# A nanobody against a bacterial GIY-YIG domain protein

The starting design was a nanobody set against a helix, a strand and a loop of its target, a bacterial GIY-YIG domain-containing protein. All structures and binding effects described here were computed, and none was measured in a laboratory.

Target sequence: MGTRQYWTYILVSGSGNAMYIGVTNDLERRIWEHRNGQGSEFARKYRATRLVYAEEYDNPNDAIAREKQLKGWRRERKNELVRTINPEFRDLMPSE

Starting nanobody: EVQLVESGGGLVQAGGSLRLSCVASGIIGKLGPMAWYRQPPGNERDWVATIALSRELYADSVKGRFTVSRDNAKNTLYLQMNSLEPEDTATYYCWDQKRRIWGQGTLVTVSS

The predicted pose of the binder on its target:
């Protein structure tokens, strides 16, 4: 039961100019990895570490399909999705 | 089938408090991110507050006065509104991001 969570998530850089979309089964650990330079090469290169959006799934195939869908969207459409819950692009998992 | 029903609106004097509720019925599975919006008379719908990943976000205009919370067992989203001002007068709407649905709204009127 506790291992059946999958997440499609969106990170942005400090300025918001770079955006990274990923999938994980452990959101807290994956965000920690991104913030410690252990994430994807793209996210590390552009310092995309602020979590601005996440969707939870019970099925990994659904999360992966959503990731692929979102990666195909133009940037403004992805921005609009984020704004539906987080208009100010605030960090949903701030560091302590 | 899935419906959001807001309640708790009414007439209150400036400085007063109200607690709004949004009950989500017909939900199958987990609740996702949810938000409160408000539409002042003659104006556009403005974001008020969001609960997502157990985090609470607030528009600057309500920060410190409003508190969003959720009871997952009851599928109910709350908005505690304190120190109300006439500018807070609006129809308040609940938004469910996962299902992309709105409630029908509850009117809050704050008189001076």
């Amino acid at each position: 039961m506790g291992t059946r969570q999958y997440w499609t998530y969106i990170l942005v850089s400090g300025s918001g100019n770079a955006m990274y979309i990923g999938v994980t089964n452990d959101l807290e650990r994956r965000i920690w990895e991104h913030r410690n330079g252990q994430g994807s090469e793209f996210a590390r290169k552009y310092r995309a570490t602020r979590l601005v959006y996440a969707e939870e799934y019970d099925n990994p195939n659904d999360a992966i399909a959503r990731e692929k869908q979102l990666k195909g969207w133009r940037r403004e459409r992805k921005n609009e999705l984020v704004r539906t819950i987080n208009p100010e692009f605030r960090d949903l998992m701030p560091s302590e | 089938e899935v419906q959001l029903v807001e309640s708790g609106g009414g007439l209150v004097q400036a400085g007063g408090s109200l607690r709004l509720s949004c009950v989500a019925s017909g939900i199958i599975g987990k609740l996702g991110p949810m938000a409160w919006y408000r539409q002042p008379p003659g104006n556009e719908r403005d974001w008020v507050a969001t609960i997502a990943l157990s985090r609470e976000l607030y528009a600057d205009s309500v920060k410190g006065r409003f508190t969003v919370s959720r009871d997952n067992a009851k599928n109910t989203l709350y908005l505690q509104m304190n120190s109300l001002e006439p500018e807070d007068t609006a129809t308040y709407y609940c938004w469910d991001q996962k299902r992309r649905i709105w409630g029908q709204g509850t009117l809050v009127t704050v008189s001076s």

Residues are numbered sequentially along each chain, not by an antibody scheme. The nanobody's Pro33, Thr50 and Gln97 gathered around the target's helical Ile85. In CDR2, Leu53 and Arg55 lay against the target's Leu92, and Leu57 against its Asn86 and Arg90. Each trial altered the template, the best nanobody so far, and was compared with it.

## Around the target's Ile85

Trial 1 made the substitution T50K, and computed binding went down sharply. Thr50 had packed against the target's Ile85 and hydrogen-bonded to its backbone. The lysine variant could not be placed reliably, perhaps because a long, charged side chain could not reproduce that close fit.

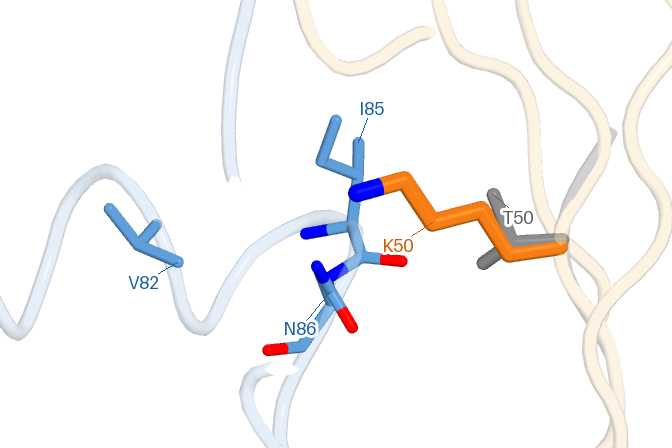
T50K overlaid on the template's pose near target Val82, Ile85 and Asn86, with the old side chain gray, the new one orange and target residues blue. Here and below, any dashes link polar atoms that lie close in one sampled model; only those that persist from model to model count as bonds in the text.

In trial 2, Q97K was predicted to impair binding severely. Gln97, in CDR3, had hydrogen-bonded to the target's Tyr53 and Thr84 while touching Ile85. Lysine lacks an amide's ability to both donate and accept hydrogen bonds, which may be why no convincing complex emerged.

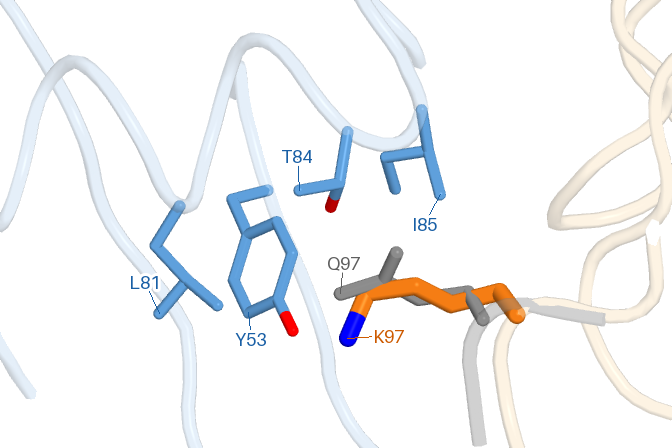
Q97K beside target Tyr53, Leu81, Thr84 and Ile85.

## The CDR2 face

Trial 3 combined L53W and A59R, and the predicted effect was negative. Leu53 had rested on the target's Trp7, Leu27 and Leu92, whereas the bulkier tryptophan traded Trp7 for Ala54. Ala59 had grazed the target's Glu88, but arginine found no lasting partner. Either substitution could have been responsible.

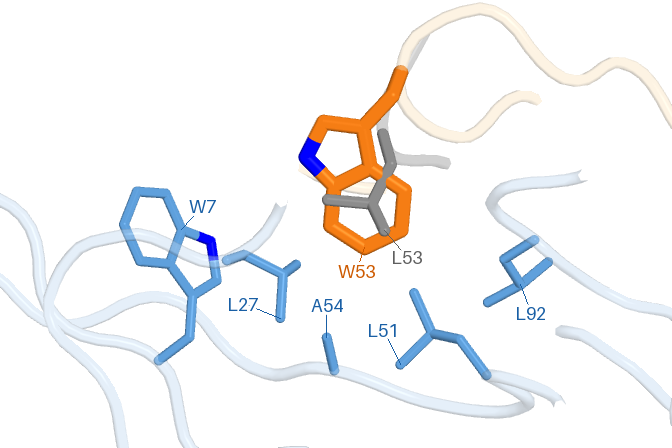
L53W among target Trp7, Leu27, Leu51, Ala54 and Leu92.

With L57H, the variant in trial 4 was expected to be a weaker binder. Histidine touched the target's Leu92 instead of Asn86 and Arg90, and the nanobody's Gln97 lost its bond to Thr84. A polar ring probably fitted this loop less well than an aliphatic chain.

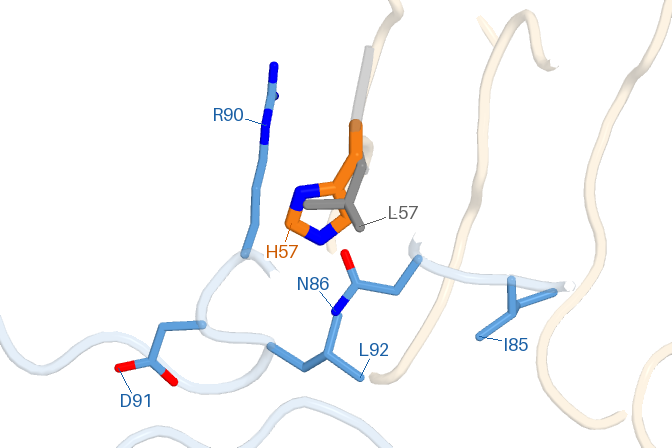
L57H with target Ile85, Asn86, Arg90, Asp91 and Leu92.

Y58Q, in trial 5, left computed binding about the same. Both residues hydrogen-bonded to the target's Arg90 through their own backbone, an interaction that needs no aromatic ring.

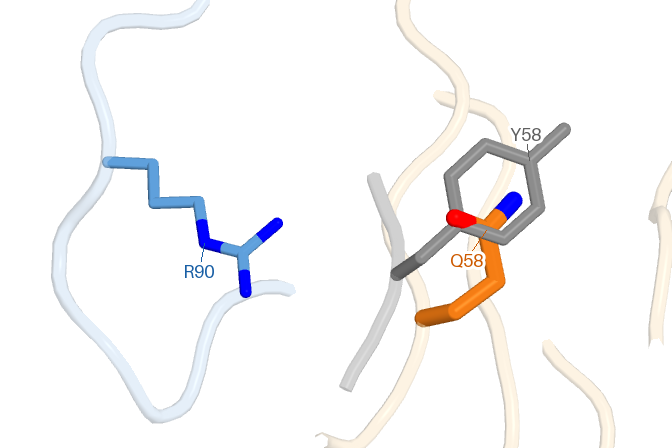
Y58Q next to target Arg90.

The predicted effect of T50P in trial 6 was strongly negative, and the variant had no dependable pose. Proline removed the hydroxyl available to the target's Ile85 backbone and may also have distorted the nanobody's own strand.

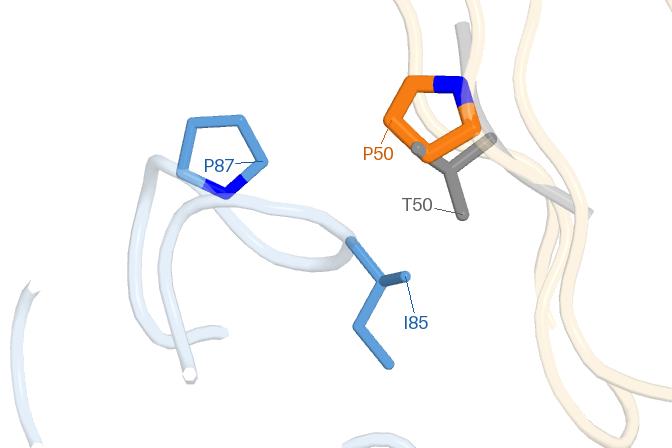
T50P near target Ile85 and Pro87.

Trial 7 introduced R55V, which was predicted to improve binding and entered the template. Valine packed on the target's Leu92 and Pro94, just as arginine had, so the contacts did not explain the gain. A compact, uncharged side chain may simply have suited these nonpolar partners.

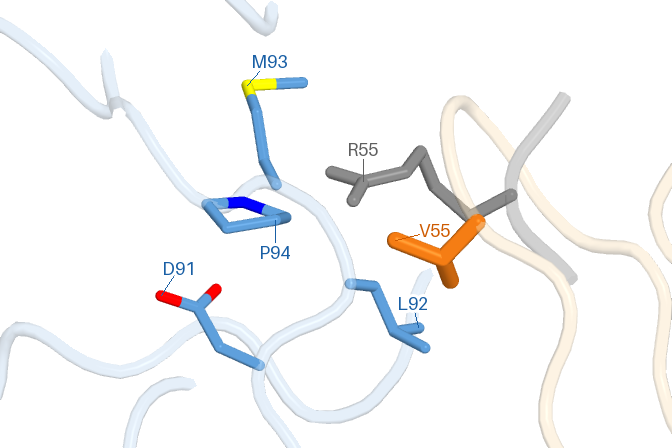
R55V against target Asp91, Leu92, Met93 and Pro94.

In trial 8, T50I sent computed binding steeply down. Isoleucine kept the contact with the target's Ile85 and reached Pro87, but could not form threonine's hydrogen bond. The nanobody's Tyr37 also lost a bond to the Arg83 backbone, and its Gln97 stopped packing on Tyr53. Nonpolar contact was apparently no replacement for the hydroxyl.

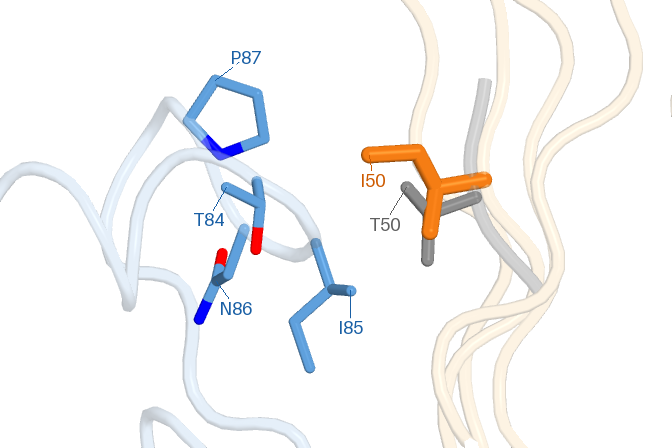
T50I beside target Thr84, Ile85, Asn86 and Pro87.

## CDR1 and CDR3 along the target's strand

Q97I, in trial 9, was expected to give a much weaker binder. In this template Gln97 lay against the target's Tyr53 and Ile85 and hydrogen-bonded to the Ala54 backbone. With isoleucine, the placement became uncertain. Together with the lysine result, this suggested a need for a neutral, polar side chain.

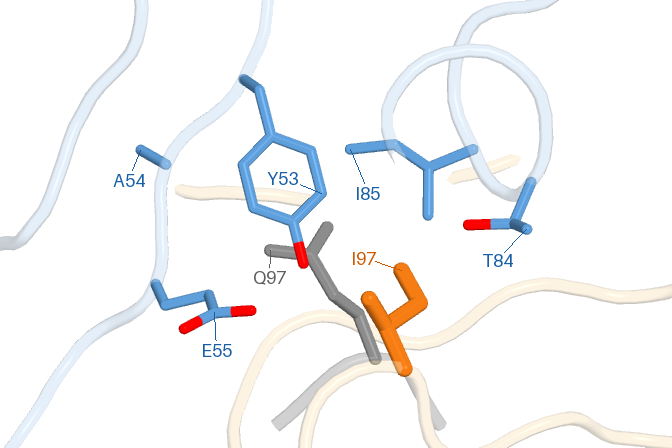
Q97I among target Tyr53, Ala54, Glu55, Thr84 and Ile85.

Trial 10 paired K30I with R100E. The predicted effect was positive, and both were carried forward. Lys30 had formed a salt bridge with the target's Glu56 in the starting design but had no stable partner in the template, whereas isoleucine lay along Glu56, Tyr57 and Asp58. Glu100 made no persistent contact, giving up arginine's salt bridge to the target's Glu55 but also its proximity to the like-charged Arg66.

Elsewhere, the nanobody's Leu53 gained contact with Ala54, Lys98 with Glu55, and Gln97 with the Leu81 backbone, while Tyr37 lost its bond to Arg83. Added packing and reduced repulsion were both plausible causes, and the trial could not separate them.

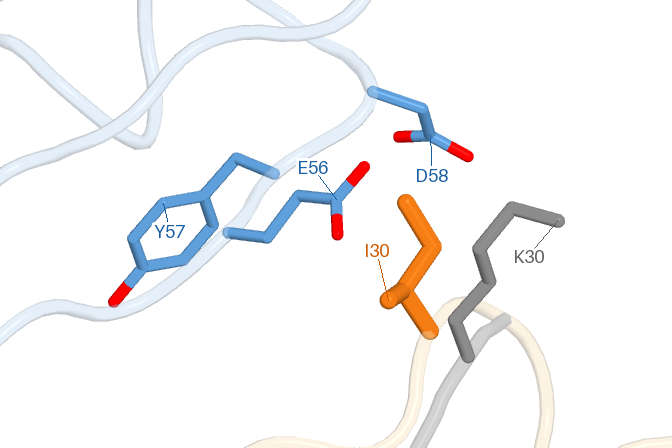
K30I by target Glu56, Tyr57 and Asp58, with the earlier nanobody overlaid on the new pose.

L57Y and K98W together, in trial 11, were predicted to impair binding greatly. Leu57 had rested on the target's Asn86 and Arg90, while Lys98 had run along Glu55 and Tyr57 and bonded to the Glu56 backbone. No reliable arrangement was found for the variant. Either large ring might have crowded its site.

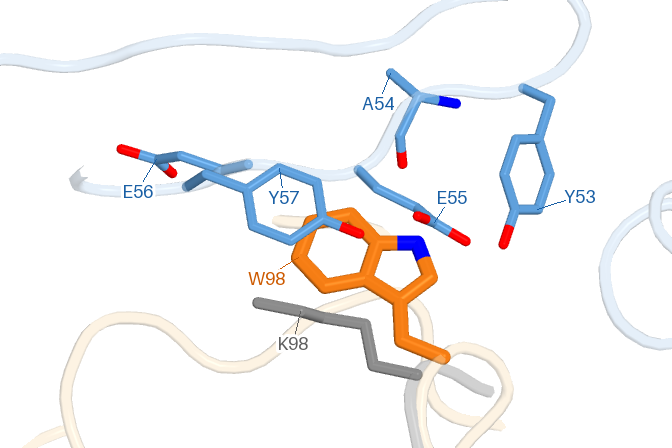
K98W overlaid on the template's pose beside target Tyr53, Ala54, Glu55, Glu56 and Tyr57.

Computed binding went down with P33V and Y58R in trial 12. Valine touched the target's Ile85 as proline had, and arginine lost tyrosine's marginal contact with Arg90. The nanobody's Val55, Leu57 and Trp95 gained packing, but its Ile30 left the target's strand. A loosened CDR1 or repulsion between the arginines could have contributed.

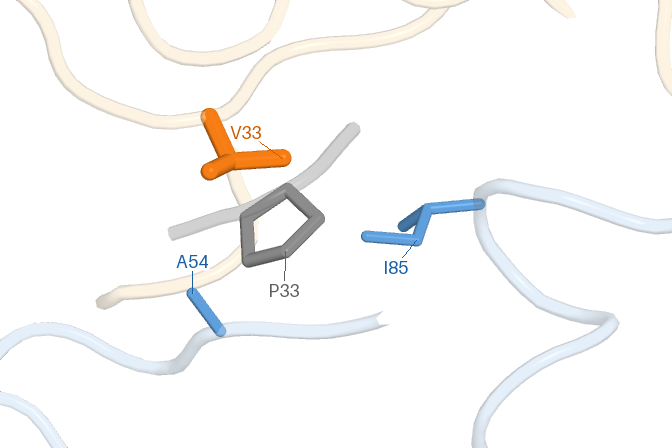
P33V near target Ala54 and Ile85.

## Beside the target's Leu92 and Arg90

The A52I variant of trial 13 was expected to be a stronger binder and became the template. Alanine had touched only the target's Leu92, while isoleucine reached Tyr53 as well. The nanobody's Pro33 also gained contact with Tyr53 and Glu55, and its Leu57 with Leu92. The larger hydrophobic side chain probably filled spare room between strand and loop.

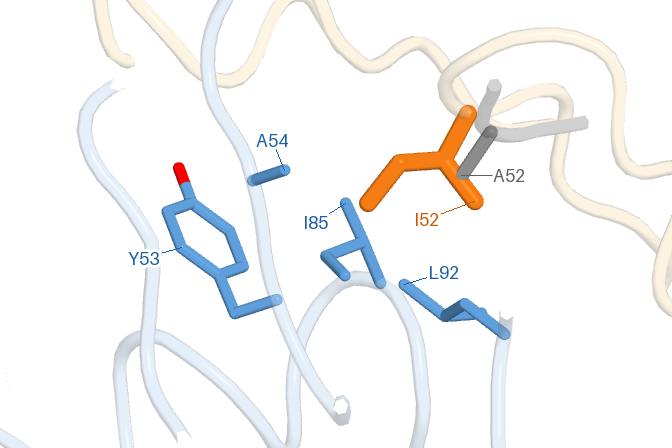
A52I among target Tyr53, Ala54, Ile85 and Leu92.

In trial 14, the predicted effect of L57M was neutral, and leucine stayed. Methionine, also nonpolar and similar in size, kept the contacts with the target's Asn86, Arg90 and Leu92. New packing between the nanobody's Tyr37 and the target's Thr84 brought no evident benefit.

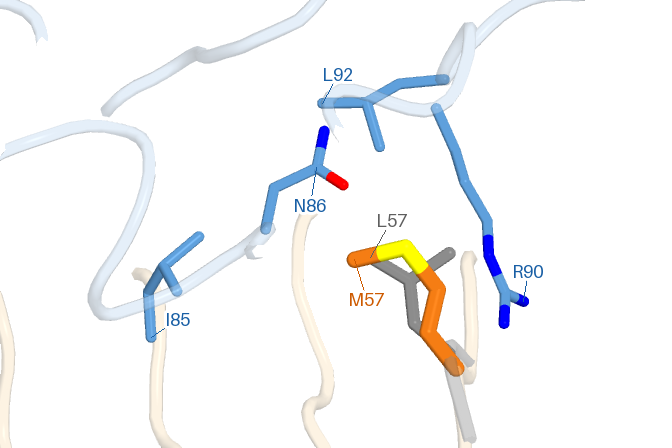
L57M against target Ile85, Asn86, Arg90 and Leu92.

Y58M, in trial 15, made little difference to computed binding and was not retained. As with glutamine, the nanobody's backbone still bonded to the target's Arg90.

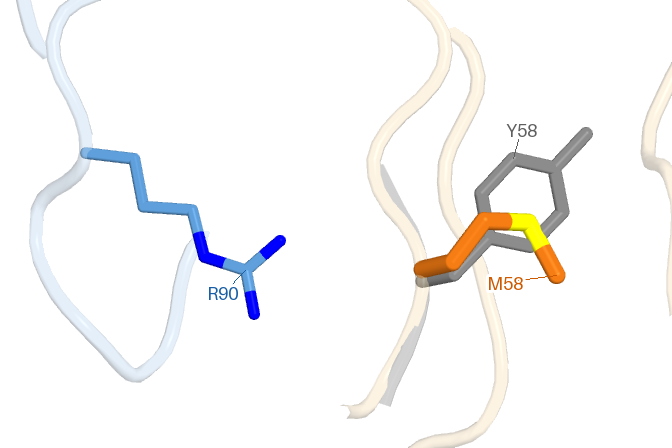
Y58M next to target Arg90.

## Between the target's helix and strand

T50Y was predicted to impair binding in trial 16. Tyrosine packed on the target's Ile85 without bonding to its backbone, presumably because its hydroxyl sat too far out. The nanobody shifted, gaining contacts through Pro33, Trp47 and Val55 but pulling Ile30 away from the target's Glu56, Tyr57 and Asp58.

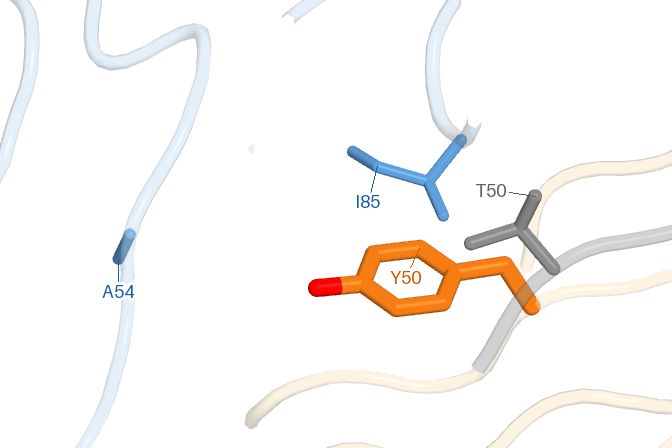
T50Y near target Ala54 and Ile85.

Trial 17 tested T50I on the newer template, and the predicted effect was strongly negative. Packing on the target's Ile85 again survived without the hydrogen bond. The pose moved and the nanobody's Ile30 lost its contacts. New interactions, including a salt bridge from its Lys98 to the target's Asp58, did not compensate.

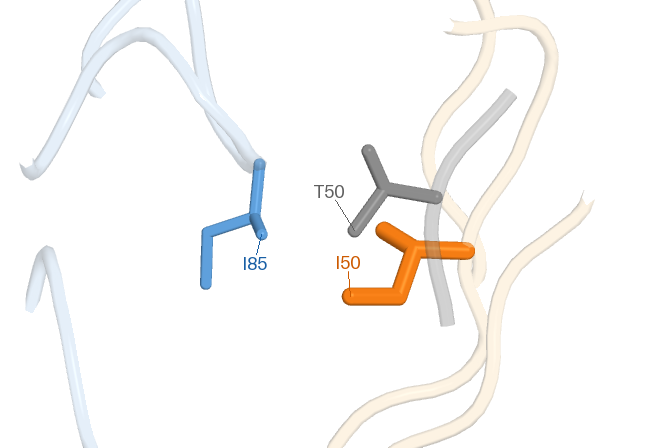
T50I beside target Ile85.

Trial 18 combined I30T and P33R, and computed binding went far down. The smaller, polar threonine lost isoleucine's hold on the target's strand. Arginine kept proline's packing on Tyr53 and Ile85, lost Glu55, and hydrogen-bonded to Tyr53 and the Ala54 backbone. Contacts from the nanobody's Ile52, Trp95 and Lys98 also disappeared. Lost packing seemed to outweigh the new bonds, though neither substitution was tested alone.

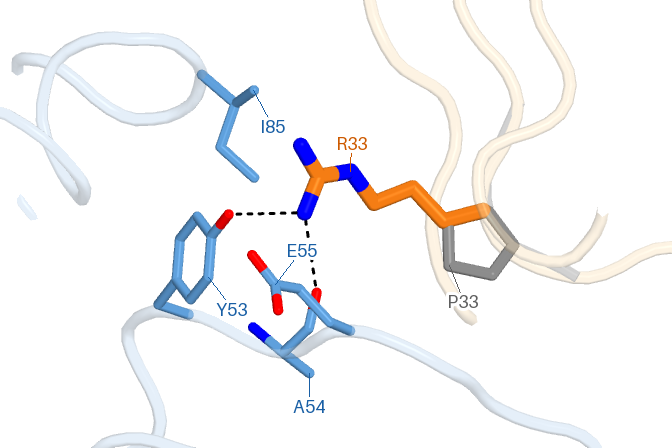
P33R among target Tyr53, Ala54, Glu55 and Ile85, with the earlier nanobody overlaid on the new pose.

## The interface as a whole

The best design came from trial 13 and carried K30I, A52I, R55V and R100E. It had a confidently modelled interface and was expected to be a much stronger binder than the starting design.

Final nanobody: EVQLVESGGGLVQAGGSLRLSCVASGIIGILGPMAWYRQPPGNERDWVATIILSVELYADSVKGRFTVSRDNAKNTLYLQMNSLEPEDTATYYCWDQKREIWGQGTLVTVSS

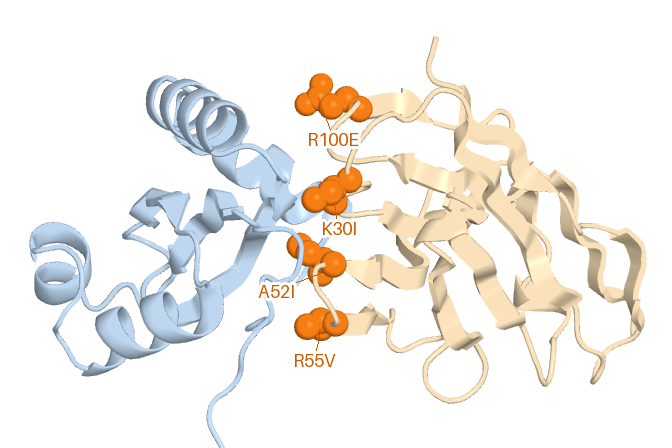
The final complex, with the target pale blue, the nanobody pale orange and side chains that differ from the start as orange spheres.

The predictions favored a precise polar core: threonine at nanobody position 50, bonded to the target's Ile85 backbone, and glutamine at 97, between its helix and Tyr53. Around this core they favored aliphatic side chains, with isoleucine at 52 bridging the target's Tyr53 and Leu92, valine at 55 on Leu92, and leucine or methionine at 57 along the loop. Ile30 and Glu100 were favored as a pair, while position 58, acting through its backbone, accepted tyrosine, glutamine or methionine.

The changes to avoid, according to these predictions, were replacements of Thr50 or Gln97, histidine at 57, and those that pulled Ile30 off the target's strand. Pro33, Leu53 and Lys98 also seemed worth keeping, although each was replaced only alongside another substitution.